Scientist: How does a nanobody grip a surface where leucines and a tryptophan lie among charged side chains, a short strand and glycine loops? That is the problem posed by this site on Glutaredoxin-C2 from Arabidopsis thaliana.

The target sequence is: MAMQKAKEIVNSESVVVFSKTYCPYCVRVKELLQQLGAKFKAVELDTESDGSQIQSGLAEWTGQRTVPNVFIGGNHIGGCDATSNLHKDGKLVPLLTEAGAIAGKTATTSA

The starting nanobody is: EVQLVESGGGLVKPGGSLRLSCAASGFTLEDYSLAWFRQAPGKEREFVSAIIRVGVTFYARSVKGRFTISRDNAKNSLYLQMNSLRAEDTAVYYCAAIRKITYLNDYSNYDYWGQGTLVTVSS

Backbone model:
């Protein structure tokens, strides 16, 4: 099932961005993640042989048909606006850090 | 002993509001992702809302814009403010806790559960 494949892809990395190569909002989200130093996997639905089925599975699963479609730690974040708003609210970097996408530079309070 | 205890359920008319509470004992809620699930008679338990440690919230499509999840770490409590209630919101509501942030809408992932509080929406 396409929905199950979408779930498996989301499970494969700490951050997954379902994207299309020409989409300006997709580019904006990927650039934001890159600027923050986050590891992420971009799935370019326009180049995947089953990209339209994956997109339909995401819509069935999450209610979002649009790209970018962002997942962090397996949780559905939303699109460009949702991701950008988390950043504006100061929540995106901590979320990425907890998901293991950013190497946390915690103080070395090692014993 | 770890316990989660829900309260605040009751009978309310359509369009009304209720505030559910979930009090934790035996552990510190601050370290957990927290969620509300609900189960109507004869139906599957379904995800309602979740909040993770850093305050990011998630909602089921059917309740978004009407329900607000929050927590008060000082009181070791989780809350669900339910507005614009509808007949289809009638269910037993459960709070749940898990230490990770993955797949928060999957009830099989949660380690701790409350006993539930009944919400009935009826004229």
């Amino acid at each position: 099932m396409a929905m199950q494949k979408a779930k498996e892809i989301v499970n494969s990395e700490s951050v997954v961005v379902f994207s299309k190569t020409y989409c300006p909002y997709c580019v904006r989200v990927k650039e934001l993640l890159q600027q923050l130093g986050a590891k992420f996997k971009a799935v370019e639905l326009d180049t995947e042989s089953d990209g339209s089925q994956i997109q339909s599975g995401l819509a069935e699963w999450t209610g979002q048909r649009t790209v970018p479609n962002v997942f962090i730690g397996g949780n559905h974040i939303g699109g460009c606006d949702a991701t950008s708003n988390l950043h504006k609210d100061g929540k995106l970097v901590p979320l990425l850090t907890e998901a293991g996408a950013i190497a946390g530079k915690t103080a070395t309070t090692s014993a | 002993e770890v316990q989660l205890v829900e309260s605040g359920g009751g009978l309310v008319k359509p369009g009304g509001s209720l505030r559910l509470s979930c009090a934790a004992s035996g552990f510190t809620l601050e370290d957990y992702s927290l969620a509300w699930f609900r189960q109507a008679p004869g139906k599957e338990r379904e995800f309602v809302s979740a909040i993770i440690r850093v305050g990011v919230t998630f909602y089921a499509r059917s309740v978004k814009g009407r329900f607000t999840i929050s927590r008060d770490n000082a009181k070791n409590s989780l809350y669900l403010q339910m507005n614009s209630l509808r007949a289809e919101d009638t269910a037993v509501y459960y709070c749940a806790a898990i230490r990770k942030i993955t797949y928060l809408n999957d009830y099989s992932n949660y380690d701790y559960w409350g006993q539930g509080t009944l919400v009935t929406v009826s004229s």

Colleague: It has to cover nonpolar surface while satisfying polar groups, and the starting design has no reliable predicted pose. All structures and binding effects here are computed from a model's assessment of the interface, not measured. Numbering is sequential along each chain, with no antibody scheme.

Scientist: What does L104V, in the binder's CDR3, do in the first round?

Colleague: It fares just as poorly as the start in silico. Valine shortens the side chain and keeps it nonpolar, but neither version docks convincingly, so there are no contacts to compare. The start remains the working design.

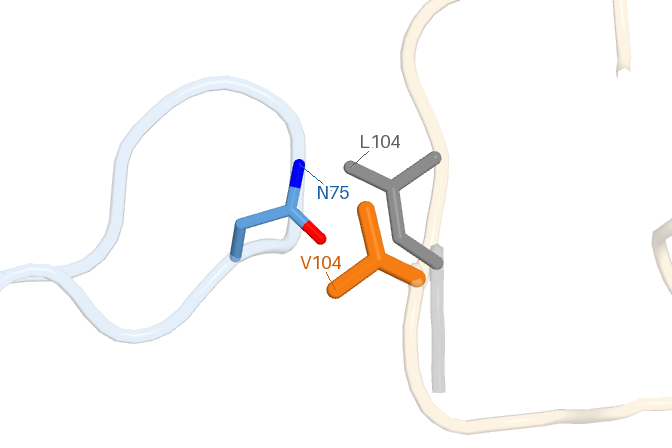
L104V near target N75, with the old side chain gray, the new one orange and target residues blue, as in all close-ups. Only one of the repeated predictions is pictured each time, with dashes for its possible hydrogen bonds; a bond that most other predictions lack is treated as absent in the text.

Scientist: And V54R, in CDR2?

Colleague: Predicted binding stays equally poor. A long, positive side chain replaces a small nonpolar one, yet the nanobody's placement is still uncertain. V54 stays.

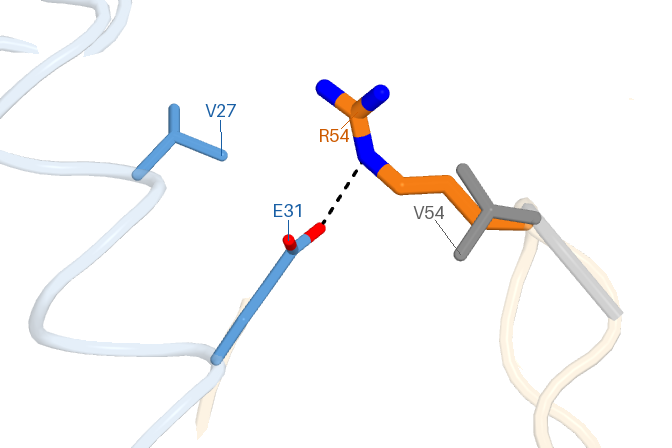
V54R with target V27 and E31, the old binder laid onto the new pose.

Scientist: What about T102K, in CDR3?

Colleague: Predicted affinity increases greatly, and this becomes the working design. A defined pose appears, with K102 lying against target G73 and A99 and hydrogen-bonding to the A99 backbone. Lysine's reach and terminal amine may supply an anchor that this version of the loop lacks.

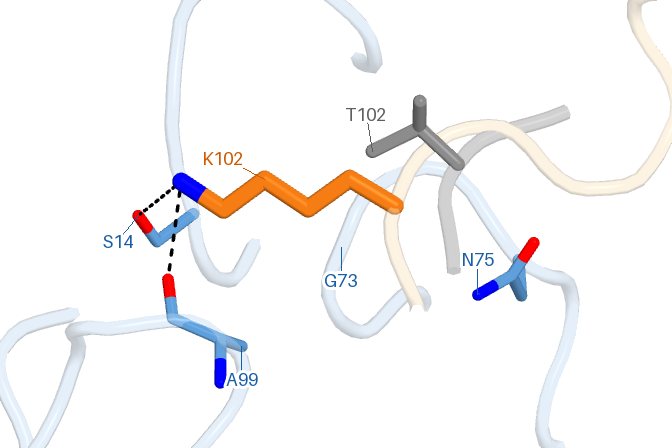
T102K with target S14, G73, N75 and A99.

Scientist: With that lysine in place, how does F58Q/Y103D do?

Colleague: It underperforms badly in silico, loses the defined pose and is dropped. In the working design, CDR2's F58 rests on target N75 and I77. CDR3's Y103 contacts target N11 and G74 and hydrogen-bonds to the backbones of N11 and G73. Both rings give way to polar groups together, so neither mutation can be singled out.

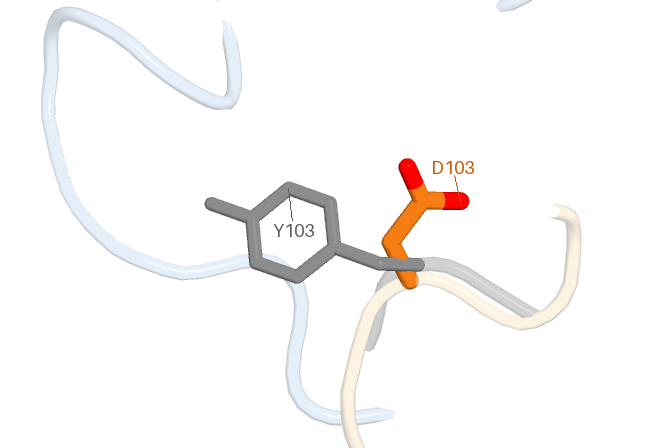
Y103D, the old binder laid onto the new pose, with no target residue near enough to draw.

Scientist: Suppose binder position 54 gets smaller, with V54A?

Colleague: Predicted affinity is about unchanged, so valine is kept. Valine touches target P94, whereas alanine touches K91. Binder R61 also reaches target T62, and binder I101 reaches target L95, with no net benefit.

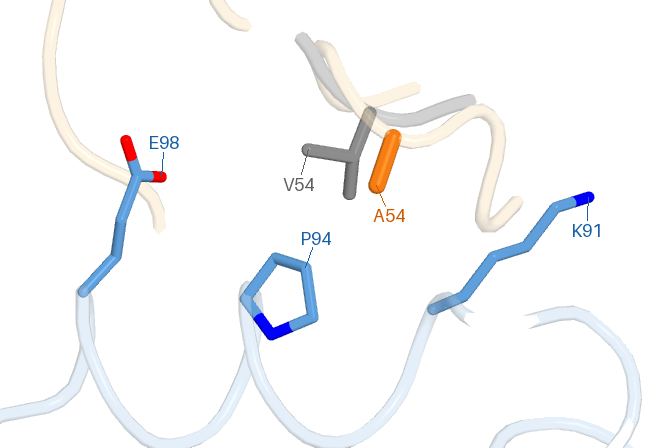
V54A with target K91, P94 and E98.

Scientist: What comes of I101L, in CDR3?

Colleague: It is expected to hurt and is set aside. Both isomers sit on target E98 and A99, but the backbone hydrogen bond to target N75 shifts from binder residue 101 to K102. Despite some new contacts elsewhere, K102 loses its packing on target G73 and A99, and binder Y103 loses its bond to the target N11 backbone. Moving the branch point may disturb these neighbors.

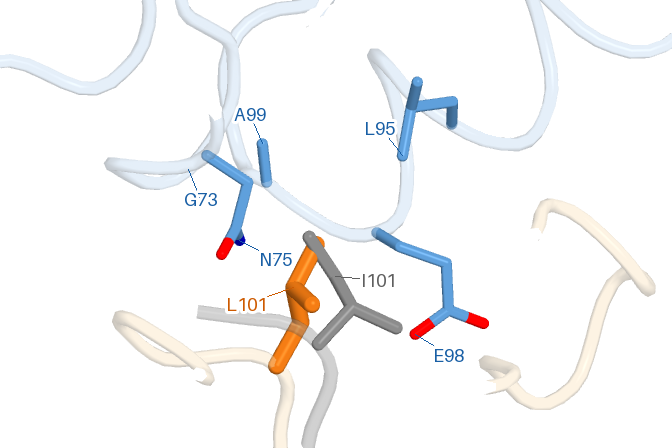
I101L with target G73, N75, L95, E98 and A99.

Scientist: And V56I, in CDR2?

Colleague: Predicted affinity decreases, so V56 stays. Valine fits against target L86 and K91, while isoleucine trades L86 for L95. Binder R61 gains contact with target T62, but binder F58 comes off target I77. The extra carbon may shift how CDR2 sits.

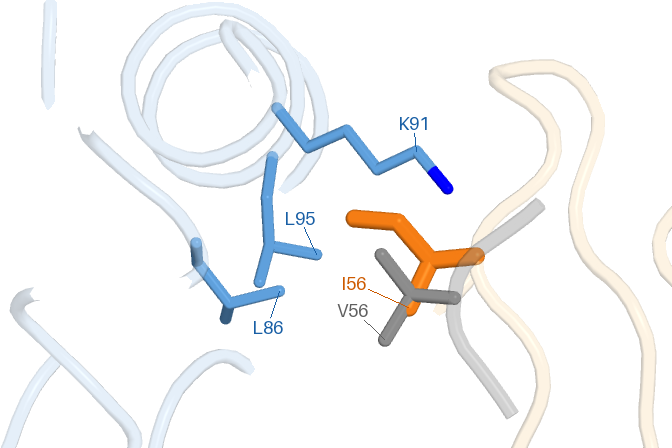
V56I with target L86, K91 and L95.

Scientist: How does V56L/F58V/N105T compare?

Colleague: It underperforms by a wide margin in silico and is discarded, with no dependable pose. CDR3's N105 only grazes target W61 and N75, whereas binder V56 and F58 together cover target L86, K91, N75 and I77. That makes the CDR2 mutations likelier culprits, though this round cannot separate them.

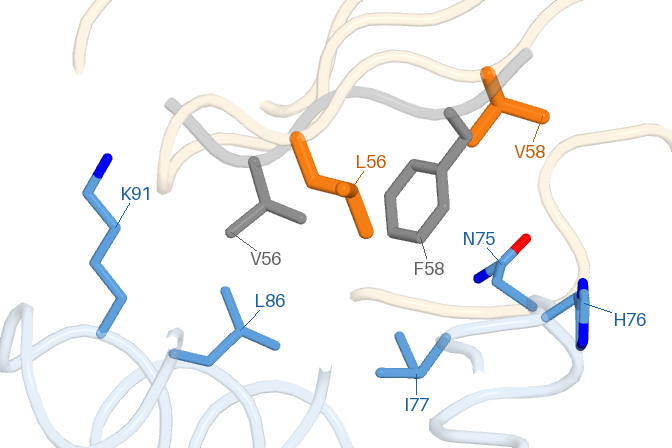
V56L and F58V with target N75, H76, I77, L86 and K91.

Scientist: What does F58N do alone?

Colleague: Predicted affinity decreases sharply, and the pose becomes uncertain. A small amide probably cannot replace the broad nonpolar face that phenylalanine lays on target N75 and I77. Here the effect belongs to one position, and F58 is retained.

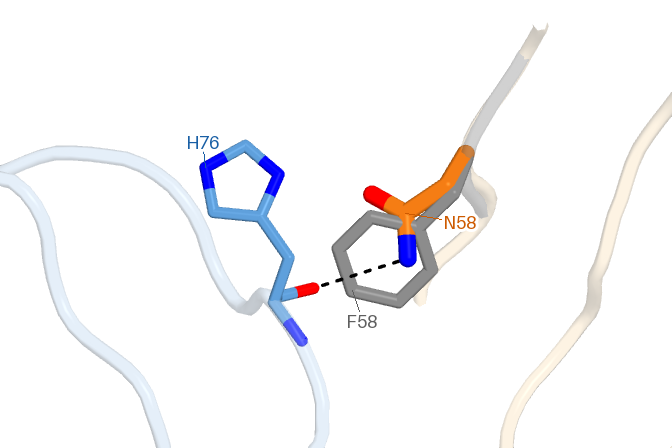
F58N with target H76, the old binder laid onto the new pose.

Scientist: What about V56I/K102Y/N105R?

Colleague: It roughly ties in silico, leaving the working design as it is. I56 keeps target L86 and K91 and adds L95. Y102 preserves lysine's contacts with target G73 and A99 and hydrogen-bonds to S14, while R105 finds no lasting partner. A positive charge at binder position 102 thus seems dispensable in this combination.

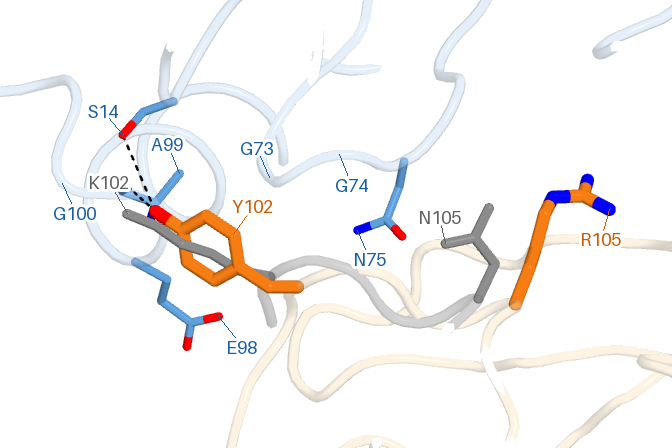
K102Y and N105R with target residues including S14, G73, N75 and A99.

Scientist: And Y103S by itself?

Colleague: Predicted affinity holds about level, and the mutation is not adopted. Serine gives up the ring's packing on target N11 and G74 but hydrogen-bonds to both, and the backbone bond to target G73 survives. Contacts elsewhere are both gained and lost. Apparently this position does not need an aromatic ring.

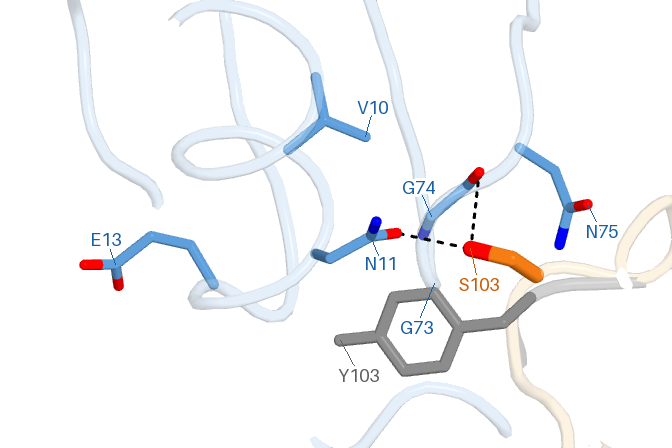
Y103S with target V10, N11, E13, G73, G74 and N75.

Scientist: What happens with R53T/I101W/Y103A?

Colleague: That set is expected to hurt severely and is rejected, as no credible pose remains. It removes the salt bridge from CDR2's R53 to target E98, puts a bulky ring where I101 meets target E98 and A99, and strips away the Y103 ring. Lost charge pairing and crowding are both plausible causes, but neither is isolated.

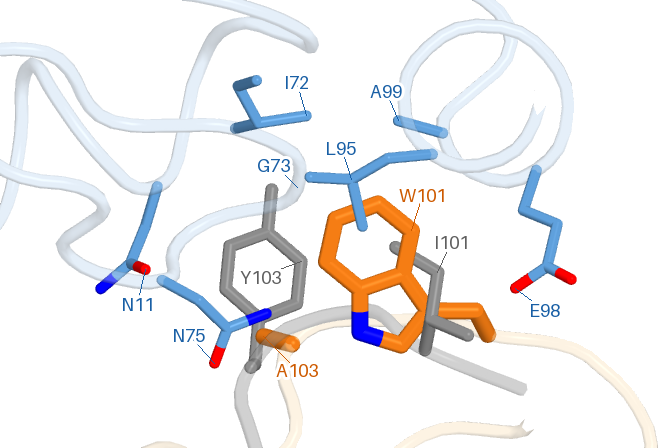
I101W and Y103A with target residues including N11, G73, L95, E98 and A99.

Scientist: How about G55Q, in CDR2?

Colleague: It is essentially neutral in silico, so glycine stays. Either residue merely brushes target K91. Elsewhere, binder K102 trades packing on target A99 for T108, and binder R53 comes near the like charge of target K105, without an evident net effect.

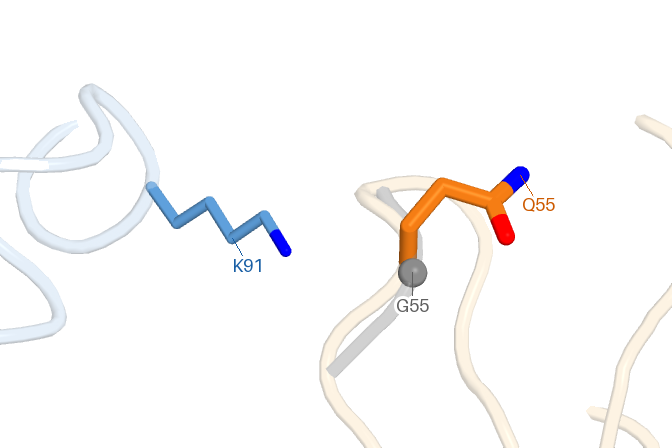
G55Q with target K91.

Scientist: What does I52V/N105Y give?

Colleague: It outperforms the working design in silico and takes its place. CDR2's residue 52 only skims target L95 either way. Y105, however, turns asparagine's marginal contact into packing on target W61 and a hydrogen bond to N11, and binder R61 picks up target T62. The tyrosine looks like the contributor, although the two mutations are not tested apart.

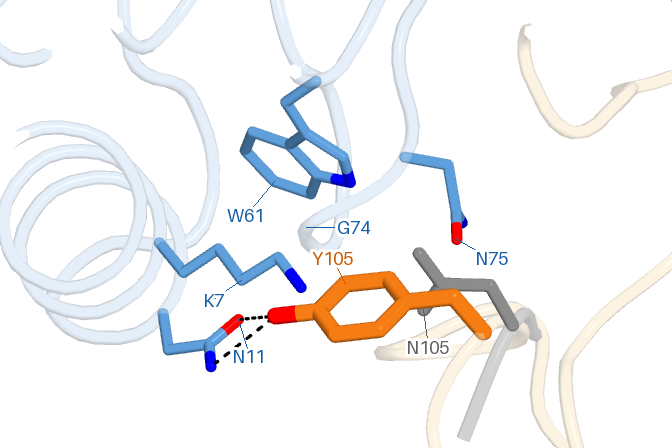
N105Y with target K7, N11, W61, G74 and N75.

Scientist: On that background, what about G55Q/F58N?

Colleague: Predicted affinity decreases steeply, and the pair is dropped. F58 spans target N75, H76 and I77 in the working design, while the variant has no trustworthy pose. Since G55Q alone is neutral and F58N alone is very damaging in earlier rounds, losing the ring is the probable cause.

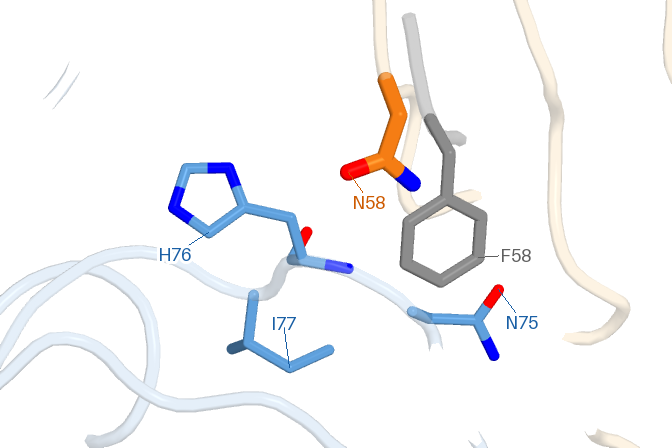
F58N with target N75, H76 and I77.

Scientist: And V54A/I101L/K102T?

Colleague: Together they are expected to help slightly, and all three carry forward. A54 settles on target P94 and L95, where valine only grazes K91 and P94. L101 keeps target E98 and A99 and exchanges L95 for G73. T102 gives up lysine's contacts with target S14, G73 and A99 but takes over the backbone bond to N75 from binder residue 101. The binder's R53 salt bridge goes, as does Y103's hold on target N11. These contacts do not clearly explain the gain, and earlier rounds favor none of the three alone, so context seems to matter.

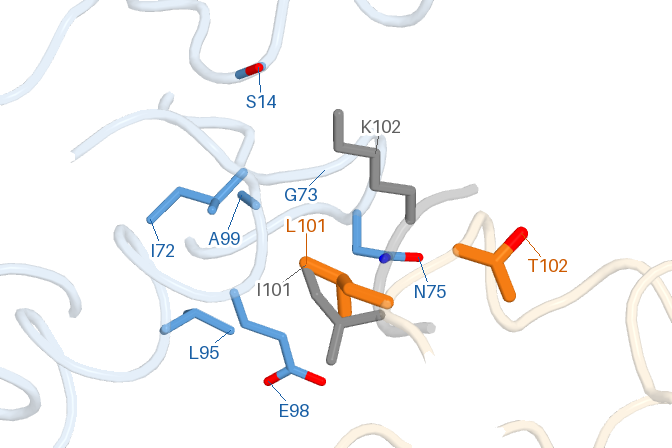
I101L and K102T with target residues including S14, G73, N75, E98 and A99.

Scientist: From there, what does T102Y do?

Colleague: It underperforms in silico, so T102 stays. Tyrosine makes only glancing contact with target G73 and N75, and the backbone bond to N75 is lost. Binder Y103 regains target N11, but A54 and V56 slip off target L95 and L86, respectively. Tyrosine is tolerated here in an earlier combination, so its fit probably depends on the surrounding loop.

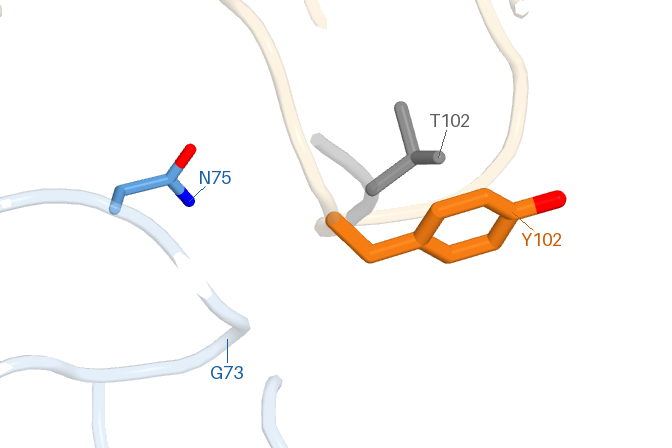
T102Y with target G73 and N75.

Scientist: How does A54V/T102K/N109Y fare?

Colleague: It is expected to hurt and is not kept. V54 covers target P94 and L95 as alanine does, and CDR3's residue 109 has no stable contact in either form. K102 now reaches target N11 and G73 instead of its earlier partner A99. The R53 salt bridge returns, binder V56 loses target L86, and binder L101 gains a backbone bond to target N75 while residues 102 and 104 lose theirs. Lysine may suit the L101 loop less well, though no mutation is isolated.

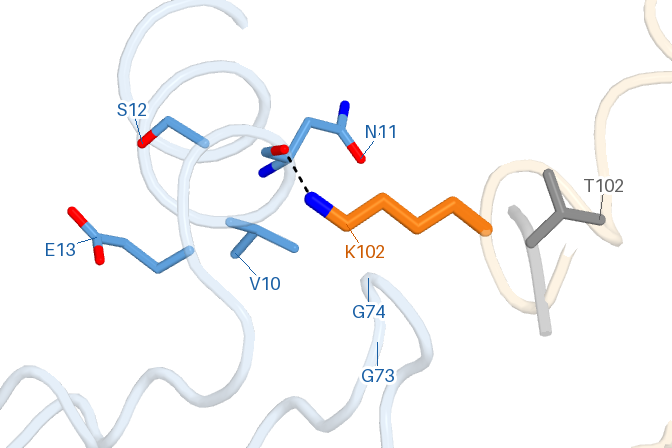
T102K with target V10, N11, S12, E13, G73 and G74.

Scientist: What about Y103I?

Colleague: Predicted affinity increases greatly, making this the working design. Tyrosine here only brushes target W61, G73, G74 and N75, whereas isoleucine rests against N11. Binder L101 gains a backbone hydrogen bond to target E98, and binder Y105 gains packing on target W61. Replacing a loosely engaged ring with a compact side chain may let the whole loop seat better.

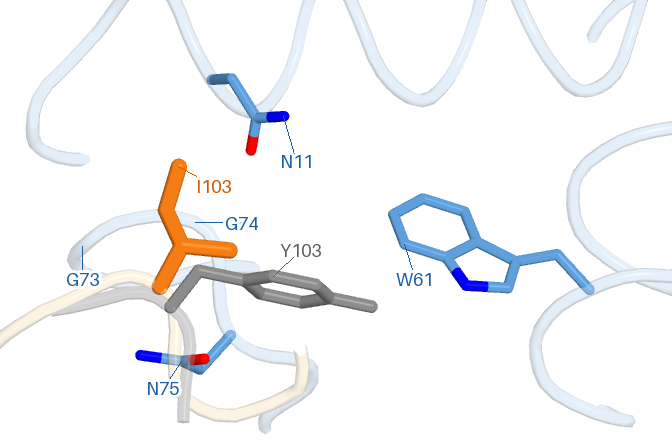
Y103I with target N11, W61, G73, G74 and N75.

Scientist: Which design comes out best overall?

Colleague: That one, which differs from the start by I52V/V54A/I101L/Y103I/N105Y. It far outperforms the start in silico and has a confidently predicted interface.

Its sequence is: EVQLVESGGGLVKPGGSLRLSCAASGFTLEDYSLAWFRQAPGKEREFVSAIVRAGVTFYARSVKGRFTISRDNAKNSLYLQMNSLRAEDTAVYYCAAIRKLTILYDYSNYDYWGQGTLVTVSS

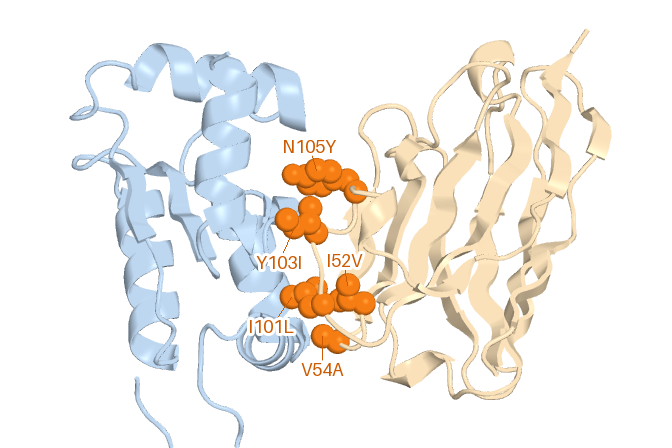
The final complex, with the target pale blue, the binder pale orange and side chains that differ from the start as orange spheres.

Scientist: So what does this target want from a binder?

Colleague: In CDR2, the predictions favor phenylalanine at 58 over target N75 and I77, with small nonpolar residues at 54 and 56 against target L86, K91, P94 and L95. Binder G55 bonds to target K91 through its backbone, and framework R61 meets the target's E60 backbone, T62 and G63.

In CDR3, they favor an aliphatic residue at 101 against target L95, E98 and A99, backbone hydrogen bonds from T102 and L104 to target N75, isoleucine at 103 on target N11, and tyrosine at 105 on target W61. Binder positions 101 and 102 seem best chosen together, isoleucine with lysine or leucine with threonine.

The predictions argue most strongly against smaller or polar replacements for F58, since every variant carrying one loses its pose. They also discourage enlarging V56 by itself or placing a large side chain at 102 beside L101.